Researcher: The target is the ubiquinone biosynthesis protein COQ7 from Gammaproteobacteria.

Target sequence: MKEIERIIRVDHAGERGAIGIYSAQLIVARVLYKDLVPVLEAMLLHEREHYATFNRLLNSRRIRHCYGLGLWAFGGAVLGTLTALLGRNAIWVCTNSIETTVLHHLEWQLVFLNKHDAEAYAAVLSIKSDEEEHREMGRSNGKESFLYKPIFWLVQRSTEFAIWLSTKL

Starting minibinder sequence: MDFFDRAIDILKELKKGASPSGKIKIEFLISLVKLDKTVVKYSDDEEKLEKAAEKYAKDFKKAYKEFRKQMKKELAQ

A model of the two together, with the target as the first chain:
């Protein structure tokens, strides 16, 4: 019961952070990388839909949102702005890193929820294919190079820390 | 006054004493703070975000263009 609420709360908070990231990247891309605008708009739309899905679950079950929701929005905006300023490849590396980390967490959540909560299971499953698509876009469009490994690692570590902290808030 | 407004006010005060090249760099920093303010304030409302982003896009583009021009000048020396 409490673990289910924590999963929903953490996923809800994660989507708020993702909205911040893609929103900031999109604003920069409209000035600097106009060819990326359609794909970033599509990713942002998916993340807004995911956020709405978990927001409905929180509301219908009267589960409180993460106390750090504003912090994740702020951190997402900053990360999105910085990666967009570092170039189009940094945007793709950021997407690949975040979605790889998120998908790892969604996978164990699905194993747990399949046994305990069919409605929450369906909600997490419904977003998984979008997140797989986003990771593949980041992986296939991003250039693998030694110079971008620090960005991948920093984003991955930041995402893991945010997820961990969201389990406590 | 929120964190973003306070940061902008501080940057505006620093700009008053800055050299011409410093003013260009500070304007770019101000535009970045405004971008993040816009995202944080409106990121959960798609329509308001689009409207706010349009309002600030001209200022960001101008500030970035001047910043790039100034950095090219400095690197050429």
């Amino acid at each position: 019961m409490k673990e289910i609420e924590r999963i929903i709360r953490v996923d809800h908070a994660g989507e708020r952070g993702a909205i911040g990231i893609y929103s900031a990247q999109l604003i920069v891309a409209r000035v600097l990388y106009k060819d990326l605008v359609p794909v970033l708009e599509a990713m942002l739309l998916h993340e807004r839909e995911h956020y709405a899905t978990f927001n409905r679950l929180l509301n219908s079950r009267r589960i409180r949102h993460c106390y750090g929701l504003g912090l994740w929005a702020f951190g997402g905006a900053v990360l999105g702005t910085l990666t967009a300023l570092l170039g189009r490849n940094a945007i793709w590396v950021c997407t690949n890193s975040i979605e790889t980390t998120v998908l790892h967490h969604l996978e164990w959540q699905l194993v747990f929820l399949n046994k305990h909560d069919a409605e929450a299971y369906a909600a997490v499953l419904s977003i998984k294919s979008d997140e797989e698509e986003h990771r593949e876009m980041g992986r296939s469009n991003g250039k693998e190079s030694f110079l971008y490994k620090p960005i991948f690692w920093l984003v991955q570590r930041s995402t893991e820390f945010a997820i961990w902290l969201s389990t406590k808030l | 006054m929120d964190f973003f407004d306070r940061a902008i006010d501080i940057l505006k005060e620093l700009k008053k004493g800055a050299s011409p090249s410093g003013k260009i760099k500070i304007e770019f920093l101000i535009s970045l703070v405004k971008l993040d303010k816009t995202v944080v304030k409106y990121s959960d409302d798609e329509e308001k975000l689009e409207k706010a982003a349009e309002k600030y896009a001209k200022d960001f583009k101008k500030a970035y263009k001047e910043f790039r021009k100034q950095m090219k000048k400095e690197l050429a020396q």

Modeller: Every structure and effect on binding described here is computed rather than measured.

Researcher: Suppose I change binder Ala53 to Phe, in helix 3. What happens to binding?

Modeller: Predicted binding decreases. Neither the starting design nor this variant has a reliable placement on the target, so contacts cannot explain the drop. The starting design remains the current lead.

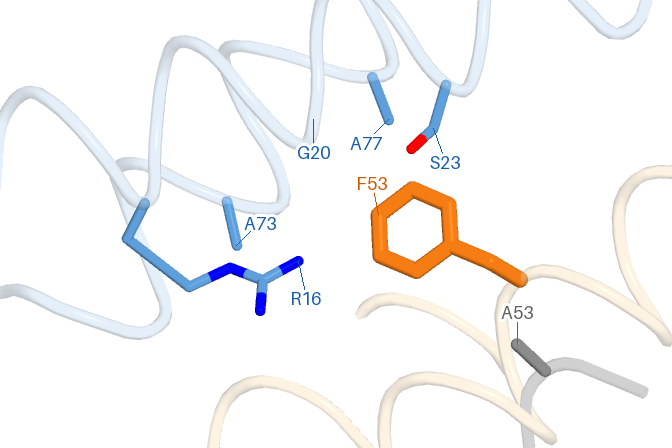
Ala53 to Phe, with the earlier binder overlaid on the new pose, shows the old side chain in gray, the new in orange, and target Arg16, Gly20, Ser23, Ala73 and Ala77 in blue. Dashes in these pictures mark polar contacts in a single prediction; the description keeps to bonds found in a majority of the models.

Researcher: For Val40 to Trp, in helix 2, which way does binding move?

Modeller: Downward, in the prediction. The binder's position is uncertain with either side chain, which leaves the cause open. Val40 stays.

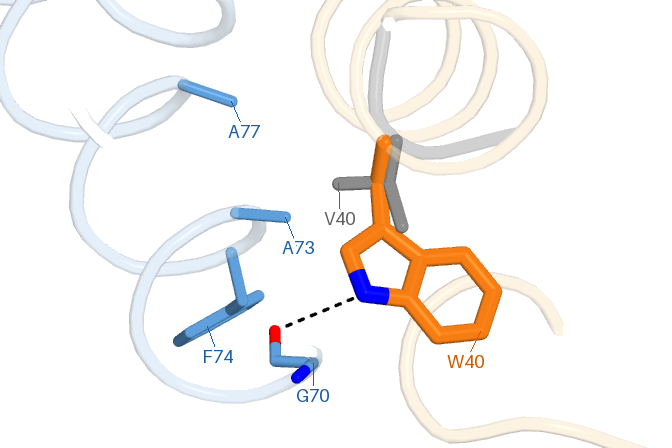
Val40 to Trp is shown with target Gly70, Ala73, Phe74 and Ala77.

Researcher: Good or bad for binding: Lys61 to Phe, in helix 3?

Modeller: Good, by a large predicted margin. The previously unsettled binder now takes a defined position, with its Phe61 against target Val28, Val31 and Leu32. An aromatic ring suits that nonpolar patch and plausibly helps anchor this particular design. The variant becomes the current lead.

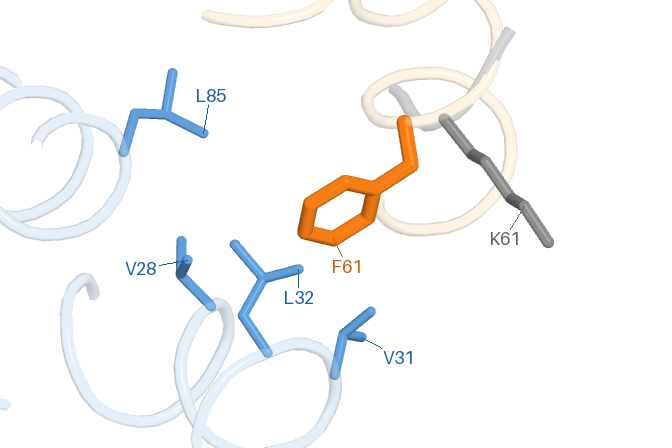
Lys61 to Phe is shown with target Val28, Val31, Leu32 and Leu85, the earlier binder overlaid on the new pose.

Researcher: After Phe60 to Met, next door, does the binder bind more or less avidly?

Modeller: Much less avidly, the prediction suggests. Binder Phe60 rests against target Thr81 and Leu85, whereas the methionine variant has no dependable placement. Both residues are hydrophobic, so the ring's breadth and rigidity may matter. Phe60 is retained.

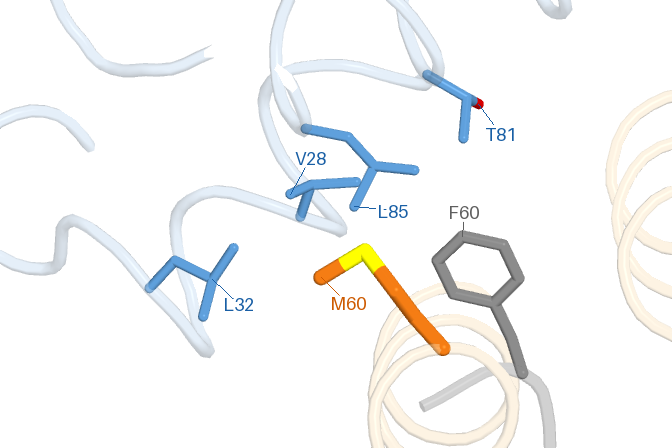
Phe60 to Met is overlaid on the earlier design's pose, beside target Val28, Leu32, Thr81 and Leu85.

Researcher: How would you rate Leu49 to Ala together with Phe60 to Leu, both in helix 3?

Modeller: Very harmful to predicted binding. In the current lead, Leu49 meets target Ile27, and Phe60 meets target Thr81 and Leu85. With both made smaller, the binding arrangement becomes uncertain. Lost nonpolar surface is a likely cause, though the blame cannot be divided. Neither replacement is kept.

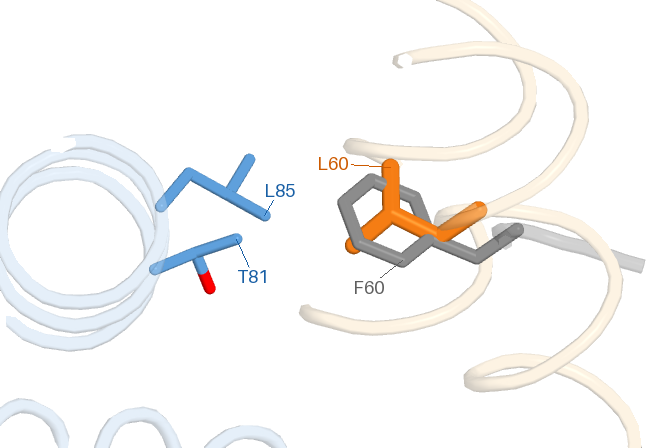
Phe60 to Leu is shown with target Thr81 and Leu85.

Researcher: If I introduce Val40 to Phe, what happens to binding?

Modeller: Modelled binding falls sharply. Binder Val40 sits against target Ala73 and makes a backbone hydrogen bond to target Arg16, but the variant has no clear docking position. Since tryptophan also fares worse here, the site probably lacks room for an aromatic ring. The current lead stands.

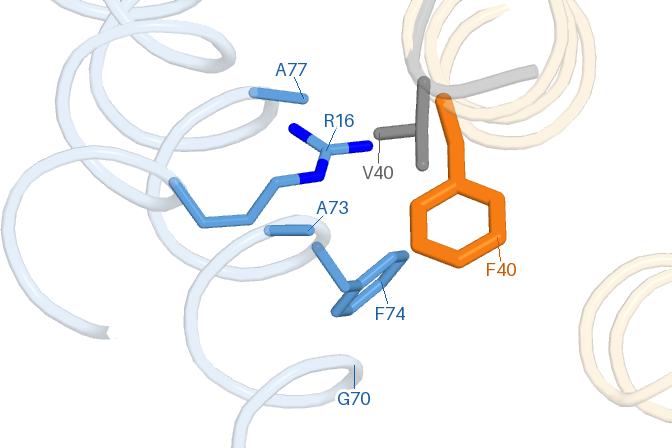
Val40 to Phe is shown with target Arg16, Gly70, Ala73, Phe74 and Ala77.

Researcher: Which direction does binding take with Leu49 to Phe?

Modeller: Steeply upward, as computed. Leucine contacts target Ile27, while phenylalanine reaches target Ser23 as well. Elsewhere, binder Leu35 gains target Ala24, binder Val39 gains target Gly20, and binder Leu32 trades target Thr81 for Leu85. Binder Val40 loses target Ala73, and the salt bridge from binder Glu46 to target Arg30 disappears.

The larger ring seems to seat the binder better along the target helix bearing Ser23 and Ile27. This is now the current lead, carrying Phe49 and Phe61.

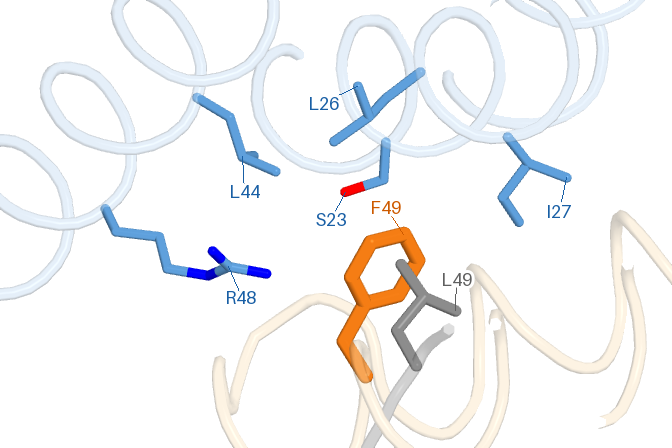
Leu49 to Phe is shown with target Ser23, Leu26, Ile27, Leu44 and Arg48.

Researcher: Is it good or bad to combine Ser43 to Trp, in the loop between helices 2 and 3, with Phe60 to Leu?

Modeller: Very bad, according to the prediction. Binder Ser43 hydrogen bonds to target Arg16 and has a backbone hydrogen bond to target Arg48, while binder Phe60 now lies against target Val28 and Val31. The variant cannot be placed reliably. Crowding at the loop, loss of the ring at position 60, or both could be responsible, and neither replacement is carried forward.

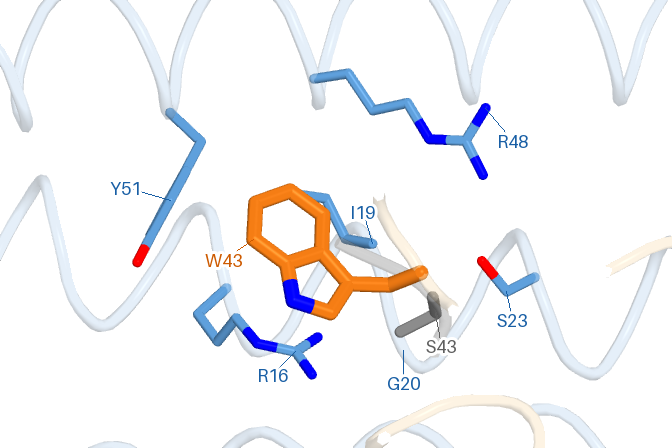
Ser43 to Trp is shown with target Arg16, Ile19, Gly20, Ser23, Arg48 and Tyr51.

Researcher: With Phe49 to Ser, does the binder hold on more or less avidly?

Modeller: Far less avidly, in the model. Serine only grazes target Ile27, where the ring covers both Ser23 and Ile27. Binder Leu32 moves from target Leu85 to Thr81 and Leu82, and binder Val40 regains target Ala73. Binder Leu35 and Val39 lose target Ala24 and Gly20, respectively.

This largely undoes the rearrangement seen with Phe49, supporting the idea that a large nonpolar side chain here sets how the binder sits. Phe49 stays.

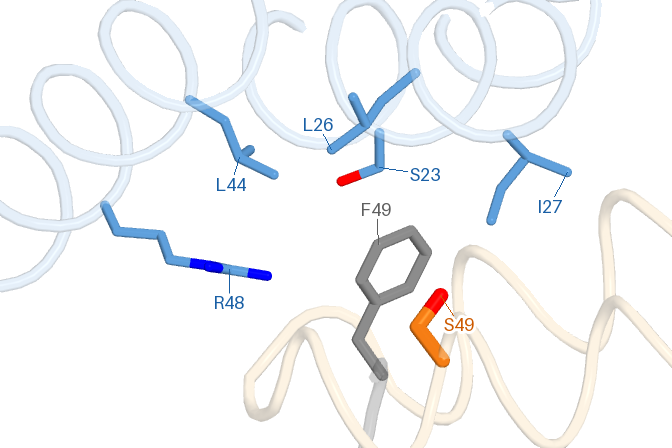
Phe49 to Ser is shown with target Ser23, Leu26, Ile27, Leu44 and Arg48.

Researcher: Rate Val39 to Met, in helix 2, combined with Ser43 to Met.

Modeller: Strongly harmful to expected binding. Binder Val39 nestles among target Gly20, Ser23, Ala24 and Ala77, small residues that allow a close approach. Methionine may be too long there, and at position 43 it removes the hydroxyl from a residue that hydrogen bonds to target Arg16. No trustworthy arrangement emerges, and the effects cannot be separated. The current lead is unchanged.

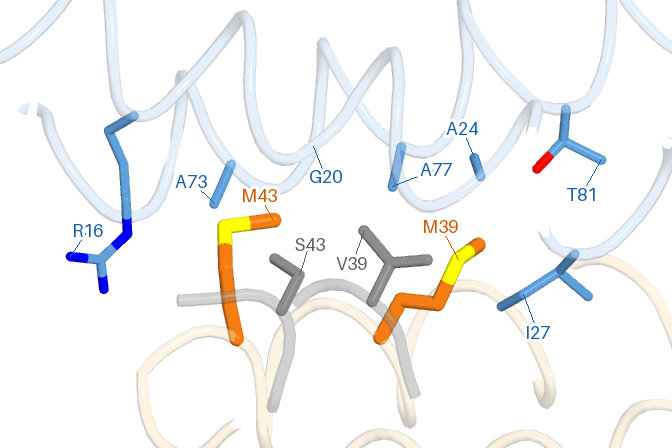
Val39 to Met and Ser43 to Met are shown with target Arg16, Gly20, Ala24, Ile27, Ala73, Ala77 and Thr81.

Researcher: Say I introduce Ser43 to Glu alone. What happens?

Modeller: Predicted binding decreases greatly. An acid might look attractive near target Arg16 and Arg48, yet replacing the hydrogen-bonded serine leaves the binder without a defined position. I infer that small size and bonding geometry matter more here than opposite charge. Ser43 remains.

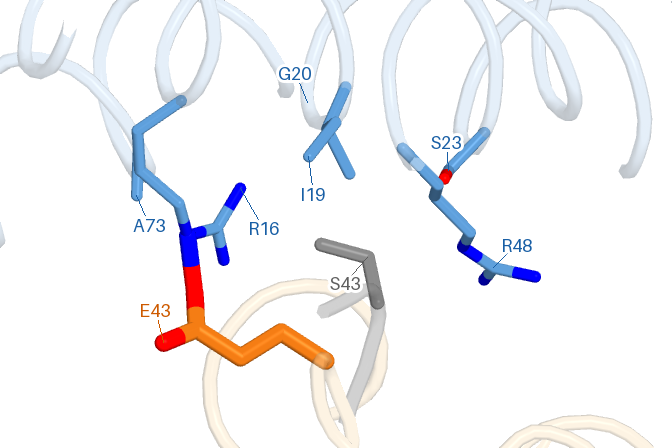
Ser43 to Glu is shown with target Arg16, Ile19, Gly20, Ser23, Arg48 and Ala73.

Researcher: For Thr38 to Val in helix 2, plus Tyr56 to Ala in helix 3, which way does binding go?

Modeller: Upward: computed binding improves. Binder residue 38 only brushes target Ile27 before and after. Binder Tyr56 leans on that same isoleucine, which Ala56 scarcely reaches, and binder Phe60 picks up target Leu32. Removing the bulky tyrosine might let helix 3 settle better, but neither replacement can be credited alone. Both enter the current lead.

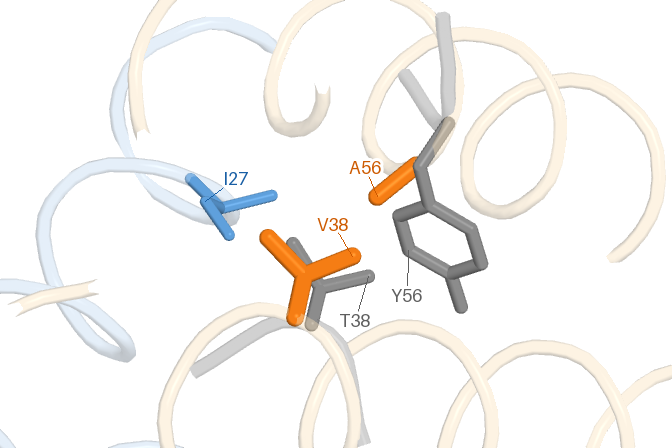
Tyr56 to Ala and Thr38 to Val are shown with target Ile27.

Researcher: Good or bad: Phe4 to Met in helix 1, with Asp44 to Trp in the loop?

Modeller: Bad, with a large predicted loss. Binder residue 4 keeps its contact with target Phe74. Binder Asp44 lies against target Arg16 and Tyr51, whereas tryptophan merely skims target Arg16 and Arg48.

Binder Asp36 gains target Phe74 and Val78, and binder Phe60 gains target Thr81. However, binder Leu32, Leu35 and Glu46 lose target Leu85, Ala24 and Arg48, respectively. A poorly fitting tryptophan may shift the interface, though the methionine could contribute. Both are dropped.

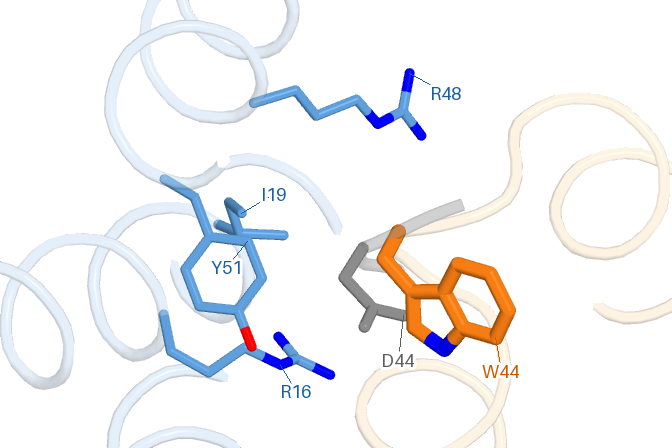
Asp44 to Trp is shown with target Arg16, Ile19, Arg48 and Tyr51.

Researcher: After Ser43 to Asp in the loop and Ala57 to Val in helix 3, is binding more or less avid?

Modeller: Much less avid, the model indicates. In the current lead, Ser43 hydrogen bonds with target Arg16 and Arg48, and Ala57 lightly touches target Ile27 and Val31. The variant's placement is unresolved. That fits the other variants lacking Ser43, although added bulk at position 57 may also hurt. Neither is adopted.

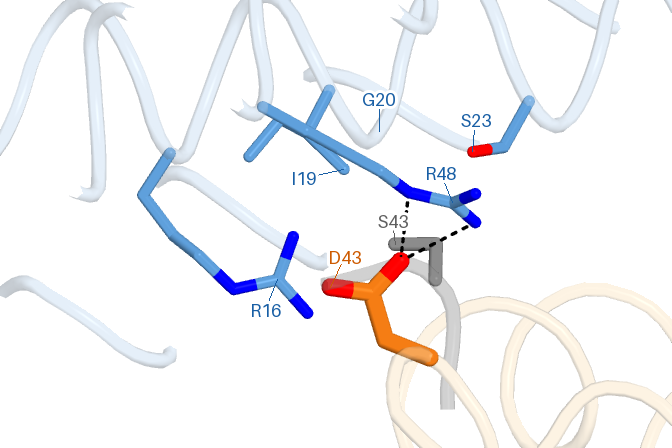
Ser43 to Asp is shown with target Arg16, Ile19, Gly20, Ser23 and Arg48.

Researcher: How do you rate Asp44 to Leu together with Phe61 to Lys?

Modeller: Beneficial, by the prediction. Binder Leu44 keeps aspartate's contacts with target Arg16 and Tyr51 and adds target Ile19, suggesting that a medium-sized nonpolar side chain suits this spot. Binder Phe61 by now contacts only target Val31, as does lysine, perhaps through its hydrocarbon stem. The individual effects are unknown, but the ring appears dispensable in this background. Both replacements are kept.

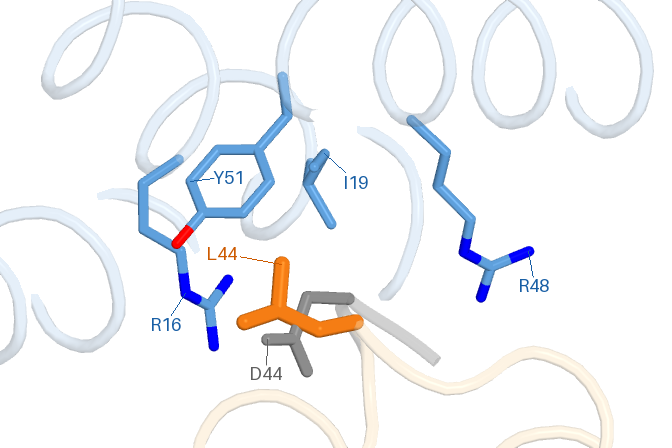
Asp44 to Leu is shown with target Arg16, Ile19, Arg48 and Tyr51.

Researcher: Which design comes out best overall?

Modeller: That variant, which is predicted to bind far better than the start. It carries Thr38 to Val, Asp44 to Leu, Leu49 to Phe and Tyr56 to Ala, with position 61 back to lysine.

Final sequence: MDFFDRAIDILKELKKGASPSGKIKIEFLISLVKLDKVVVKYSLDEEKFEKAAEKAAKDFKKAYKEFRKQMKKELAQ

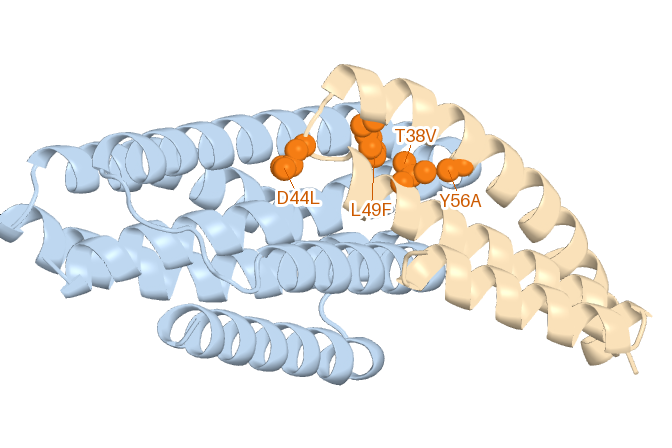
The final complex shows the target in pale blue and the binder in pale orange, with side chains that differ from the start as orange spheres.

Researcher: What does this target want from a binder?

Modeller: The predictions favor a mostly nonpolar face with well-placed polar contacts. On binder helix 3, they favor Phe49 against target Ser23 and Ile27, and Phe60 against target Val28, Val31, Leu32 and Leu85. Binder Phe61 helps an unsettled design but is not always needed. On helix 2, compact Val39 and Val40 suit the surface around target Gly20, Ala24, Ala73 and Ala77. Binder Val38 and Ala56 are favored as a pair.

In the loop, the predictions favor a small hydrogen-bonding Ser43 beside target Arg16 and Arg48, and probably leucine at position 44, reaching target Ile19 and Tyr51. The final model also places binder Phe3 and Phe4 against target Phe74, with a hydrogen bond from binder Asp36 to target Thr81 and a salt bridge from binder Glu50 to target Arg30, though no variant isolates their value.

In the binder, the predictions argue against aromatics at position 40, serine at 49, methionine at 60, and giving up Ser43, even for an acid. Methionine at 39, tryptophan at 44, alanine at 49 and leucine at 60 also look unfavorable, although that evidence comes only from combined replacements.